# A minibinder against 7,8-dihydroneopterin aldolase

The target was 7,8-dihydroneopterin aldolase from Alphaproteobacteria.

Target sequence: MAPKARSSRAAPQNLRRVFIRDLTLEAQIGIYPKERKRPQRVIVSIDMMVKEDRRPHGDEIAGVVSYEEAVHVAEAIASSGHINLVETLAERVAEACLKDRRVVSVRVRVEKPDIFRQAAGVGVEIERKRPGAARPERR

Starting binder: QDVSFKEIVRNYRKAKELNKRIEKLAKKLPPKEIKRAEKLDKEFRENALTPNAKKKYEEAEKAVKELE

Folding the sequences together gives this model.
Amino acid sequence: MAPKARSSRAAPQNLRRVFIRDLTLEAQIGIYPKERKRPQRVIVSIDMMVKEDRRPHGDEIAGVVSYEEAVHVAEAIASSGHINLVETLAERVAEACLKDRRVVSVRVRVEKPDIFRQAAGVGVEIERKRPGAARPERR
Amino acid sequence: QDVSFKEIVRNYRKAKELNKRIEKLAKKLPPKEIKRAEKLDKEFRENALTPNAKKKYEEAEKAVKELE
Repeated sequence: MAPKARSSRAAPQNLRRVFIRDLTLEAQIGIYPKERKRPQRVIVSIDMMVKEDRRPHGDEIAGVVSYEEAVHVAEAIASSGHINLVETLAERVAEACLKDRRVVSVRVRVEKPDIFRQAAGVGVEIERKRPGAARPERR
Repeated sequence: QDVSFKEIVRNYRKAKELNKRIEKLAKKLPPKEIKRAEKLDKEFRENALTPNAKKKYEEAEKAVKELE
């Protein structure tokens, strides 16, 4: 028995990329004894894909996802107490960003820039999507 | 149902405040006397992104205040 009806499809939705690039924070992070005693530099990058509002904002901050607020979120998470893994910091930031329903996906990178002289930084980058978000389709 | 970015910031700033208070208590009290406050603080932090954060904070804060 073959399907008869054409599948319905979510309307294409315009997305805006809202980003913070290379935010330098201090965090107590890591599992080694020396890392538990003092903060170290971490570099956090956040890249959010955000549903565009089809209505005019009137050039007002209330109508957009605020990169300033996202910076404050990352700062608050990083400074809230000791964190064992860079991946944990990245996951908390990503989950927090997705609490805004307009954010359909987020990519978070967390780097420790002071681990190897030969490297600008080492760390993780994760991408997380809102569950059940429809994919835009190309022609 | 959802928590705003401003609420998340407030929750994590409260977690920082409780962390400092617990660290101060740990300098004065045996670990076994602060264990319940630490558990409630952990539960608050686990709920910092949920609507339950307020209730969990109040429970943790009360436990810390009783020791101060």

All structures and binding changes described here were computed from modelled interfaces, not measured.

## The binder's first helix and the loop at position 49

The first mutant combined F5->L, K16->R and L49->N. Binder F5 had rested against target E69, V73, C97 and D100, K16 against S79 and S80, and L49 against E95 and A96. The predicted grip was looser than that of the parent sequence, the best design so far. L5 reached only target E69 and R16 only S79, while N49 hydrogen-bonded to E95. Lost packing probably outweighed the new bond.

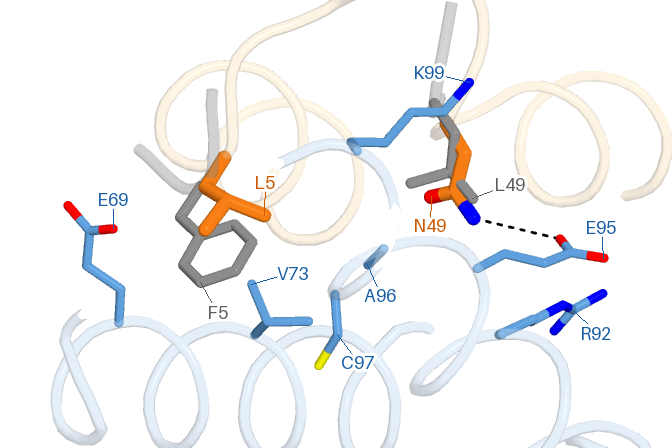
F5->L and L49->N near target V73, E95 and A96, with old side chains gray, new ones orange and target residues blue. Here and below, any dashes link polar atoms that lie close in one sampled model; the text goes by what most predictions agree on, which may be fewer bonds.

E46->D changed a residue with no steady target contact, while L49->T replaced the leucine whose backbone hydrogen-bonded to target K99. Predicted binding was about the same, and the parent sequence was kept. D46 grazed target R92. T49 lost the backbone bond but packed against target E95, A96 and K99 and hydrogen-bonded to E95, perhaps an even trade.

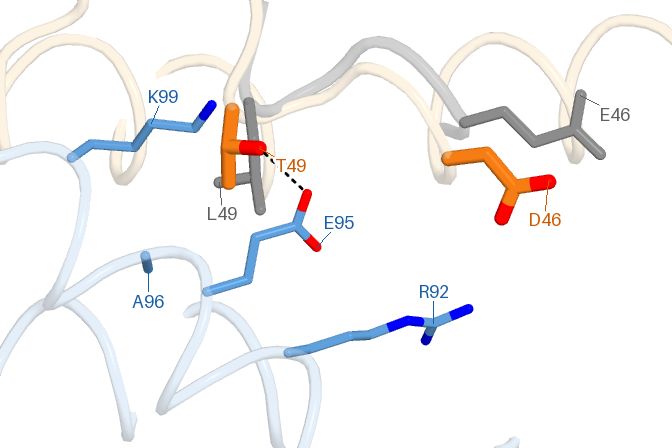
L49->T and E46->D beside target R92, E95, A96 and K99.

Next came D2->E, K6->M and V9->M. Binder D2 had formed a salt bridge with target R101, K6 had touched E69, and V9 had covered H72 and V73. The predicted effect was much weaker binding. E2 lost the bridge, M6 scarcely reached target E69, and M9 kept only H72, suggesting losses in both charge pairing and nonpolar fit.

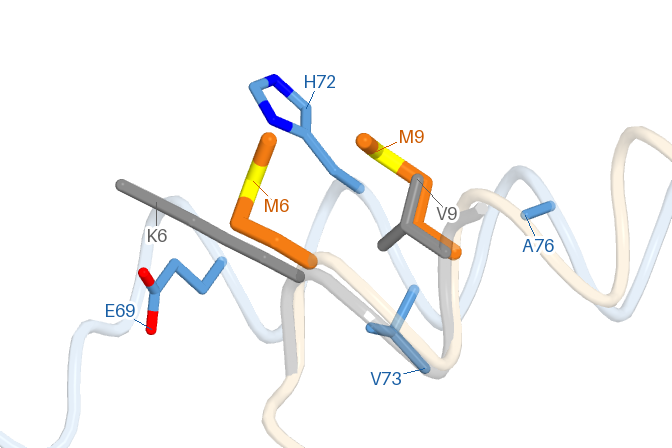
V9->M and K6->M beside target E69, H72 and V73.

D2->W, A15->Q and L49->E altered the bridge to target R101, a faint contact with S80, and the packing against E95 and A96. Binding was expected to be far weaker. W2 lay against target D100 with no bridge, and Q15 still only brushed S80. E49 sat close to target E95, where like charges probably repelled.

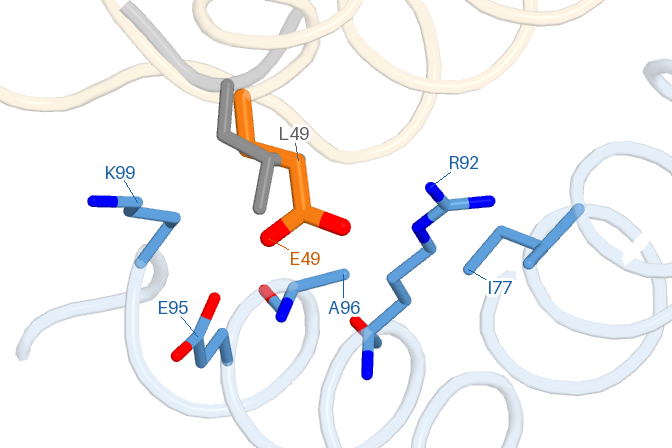
L49->E among target R92, E95, A96 and K99.

K16->Q and L49->I replaced residues lying against target S79 and S80, and E95 and A96, respectively. This mutant was predicted to bind much worse. Yet the old contacts survived, Q16 added a hydrogen bond to the backbone of target S79, and I49 added packing against K99. The contacts did not explain the loss.

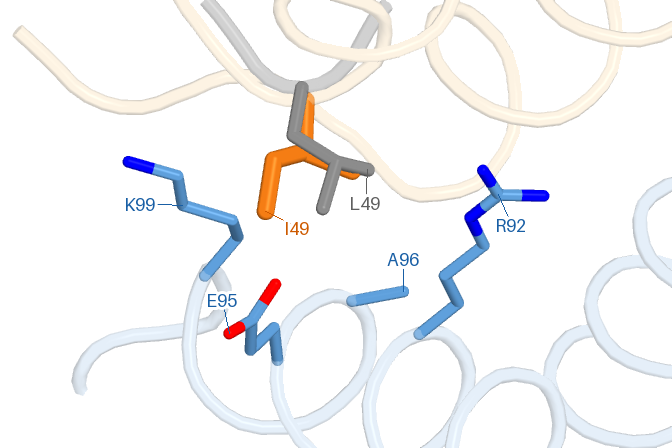
L49->I beside target E95, A96 and K99.

Y12->F removed the hydroxyl from a ring resting on target A76, I77 and S80, while L49->W enlarged the residue against E95 and A96. The predicted grip was far looser, and the binder could not be placed reliably. Tryptophan may have been too bulky, or the hydroxyl may have mattered.

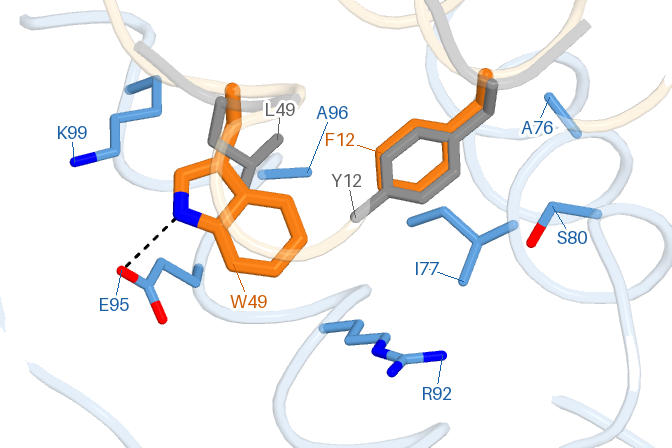
L49->W and Y12->F with target A76, I77, S80, E95 and A96.

## Contacts around target S80 and K99

R13->K changed a residue that brushed target H72 and A76, and R45->N one that hydrogen-bonded to the S80 backbone. With this pair, the binder was predicted to hold more loosely. K13 made no steady contact and N45 only grazed target S80, although binder N19 picked up a bond to that backbone. The arginines' reach seemed useful.

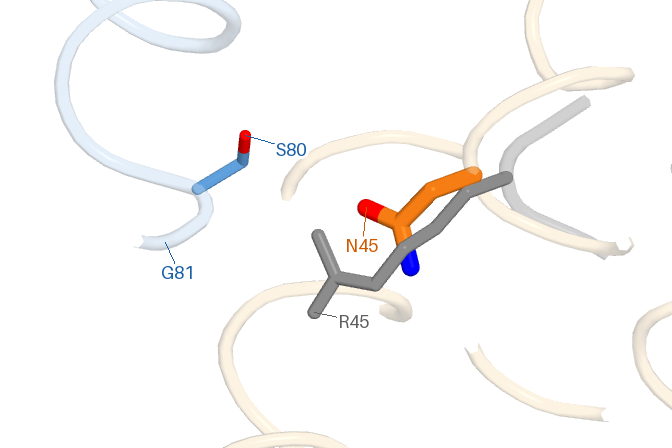
R45->N beside target S80 and G81.

D2->E returned alongside I8->Q. Binder D2 had paired with target R101, and I8 had nestled among V73, A96 and K99. The expected effect was much weaker binding, with no dependable model of the complex. A polar amide plausibly suited the nonpolar surface of target V73 and A96 poorly, though E2 may have contributed.

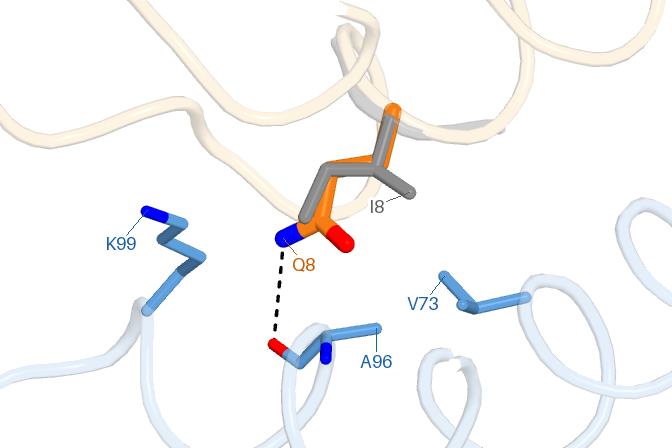
I8->Q among target V73, A96 and K99.

R10->K, at a position without steady contact, joined R13->K and R45->N, whose arginines had brushed target H72 and A76 and bonded to S80. Expected binding fell far below that of the parent sequence. Neither new lysine engaged the target. Binder N45 and N19 bonded to target S80 and binder K6 bridged to E69, but L49 lost its backbone bond to K99. Since the T49 mutant had tolerated losing that bond, the size of the drop remained unexplained.

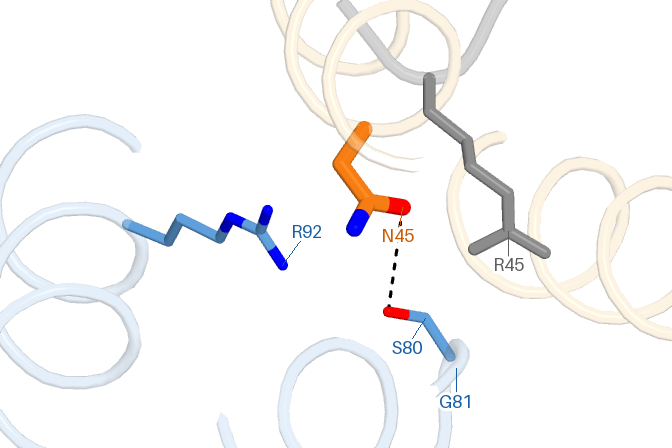
R45->N with target S80, G81 and R92.

V3->W enlarged a residue touching target K99, while I8->V shortened one touching V73, A96 and K99. The modelled mutant bound worse. W3 kept its contact, V8 no longer reached target K99, and binder F5 gained target V65. Binder R45 also lost its bond to target S80, hinting at a shift in how the binder sat.

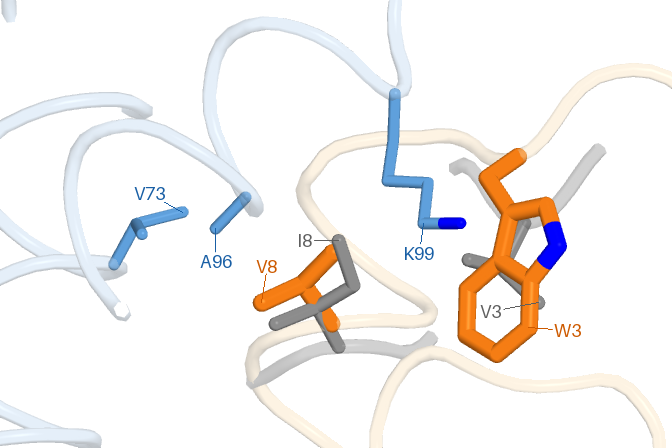
I8->V and V3->W beside target V73, A96 and K99.

I8->V was then paired with L49->I, changing two residues that both met target A96 and K99. The predicted grip was far looser. V8 retained only target V73, whereas I49 kept the leucine's contacts. Thinner coverage of target A96 may have hurt, although both mutants carrying I49 had now fared very poorly.

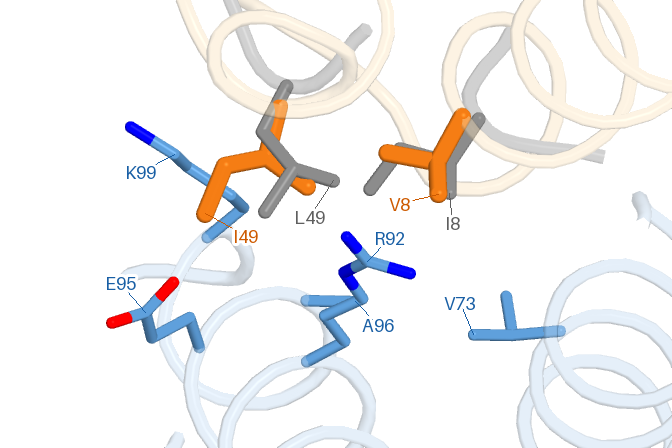
L49->I and I8->V around target V73, E95, A96 and K99.

## The target surface from E69 across to A96

F5->M, K6->R and V9->T altered neighbours on the first helix. Binder F5 had touched target E69, V73, C97 and D100, K6 had touched E69, and V9 had met H72 and V73. This mutant was predicted to bind more tightly and became the parent sequence. M5 kept all but target D100, R6 formed a salt bridge with E69, and T9 retained H72. Binder D2 switched its bridge from target R101 to K99, and L49 gained R92. Charge pairing beside a flexible nonpolar side chain may have helped, but no single mutation could be credited.

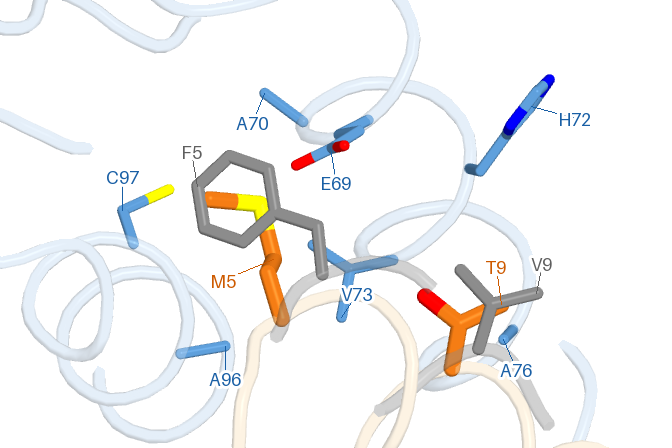
F5->M and V9->T against target E69, H72, V73 and C97.

On this new parent sequence, T9->L, R13->V and L49->W changed the contact with target H72, the light touch on H72 and A76, and the packing against R92, E95 and A96. The computed effect was much weaker binding, and no reliable arrangement emerged. Excess bulk at 9 or 49 would fit the earlier results with M9 and W49.

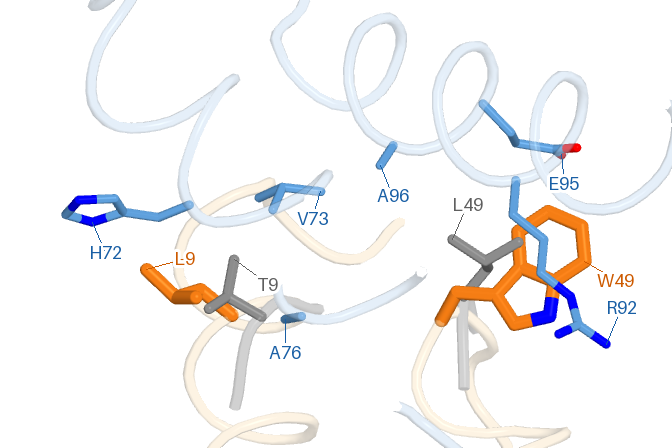
L49->W and T9->L with target H72, V73, R92, E95 and A96.

I8->R and L49->F replaced the two aliphatic side chains that shared target A96. Binding was expected to be far weaker, and the binder's position was again uncertain. Arginine may have brought unwelcome charge near target V73 and K99, while an aromatic ring may have crowded the loop's site.

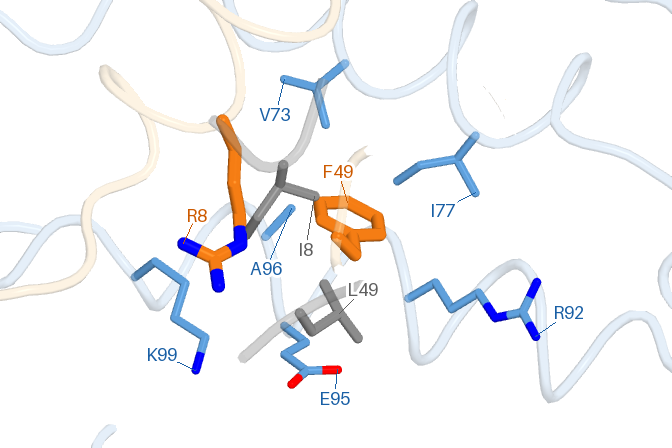
L49->F and I8->R near target V73, E95, A96 and K99.

## Position 8 and the binder's other helices

I8->V came next with E59->K. Binder I8 still touched target V73, A96 and K99, while E59, on the third helix, had no steady contact. The mutant was predicted to bind better and became the parent sequence. V8 held target V73 and A96, T9 gained V73, and K59 made no lasting contact. The first helix may have settled more snugly, or the charge reversal may have acted at a distance. Earlier V8 mutants had lost ground, so context apparently mattered.

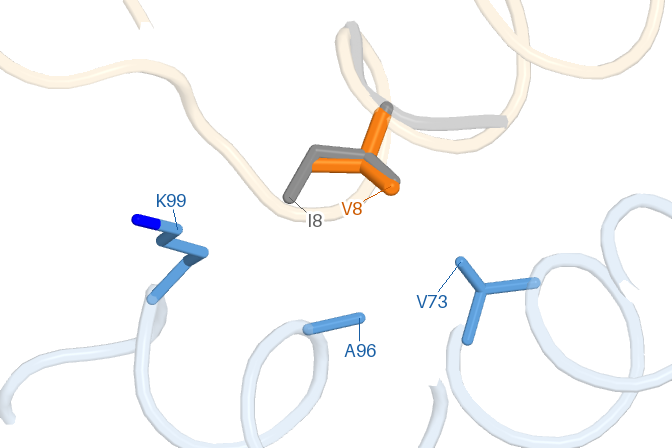
I8->V beside target V73, A96 and K99.

A37->L, D41->L and E46->D changed second-helix residues that lacked steady target contacts. The predicted grip was about as tight as before, so the parent sequence stayed. Neither leucine engaged the target. D46 bridged to target R92 and binder R45 added bonds to S80 and G81, but V8 lost A96, possibly cancelling those polar gains.

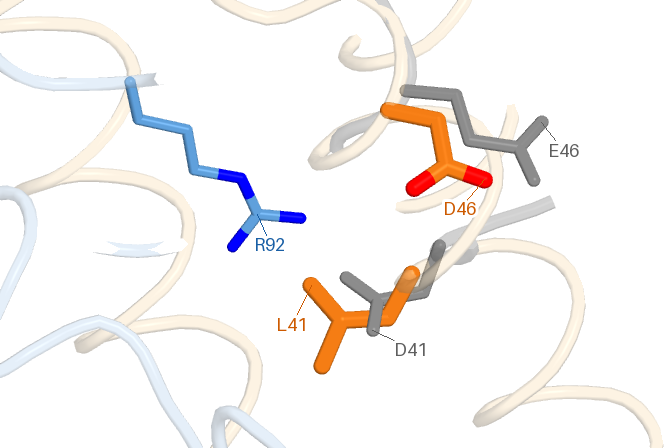
E46->D and D41->L with target R92.

## The whole interface

The best design carried F5->M, K6->R, I8->V, V9->T and E59->K. Its interface was modelled with confidence, and it was predicted to bind better than the starting binder.

Final binder: QDVSMREVTRNYRKAKELNKRIEKLAKKLPPKEIKRAEKLDKEFRENALTPNAKKKYEKAEKAVKELE

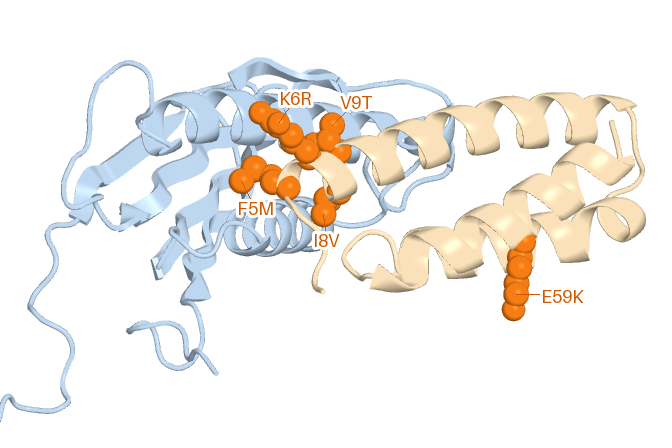
The final complex, with the target pale blue, the binder pale orange and side chains differing from the start as orange spheres.

The predictions favored modest side chains over target H72, V73, A96 and C97: flexible, nonpolar M5, compact V8 and T9, and leucine at 49, where threonine was also tolerated. Around them, binder R6 and D2 paired with the opposite charges of target E69 and K99. Binder Y12 laid its ring against target A76 and I77, while the long K16 and R45 reached S80.

The predictions disfavored mutants with aromatic residues, glutamate, asparagine or isoleucine at 49, polar or charged residues at 8, larger residues at 9, or replacements of D2 or R45. Because mutations always came in groups, each of these preferences remained an inference.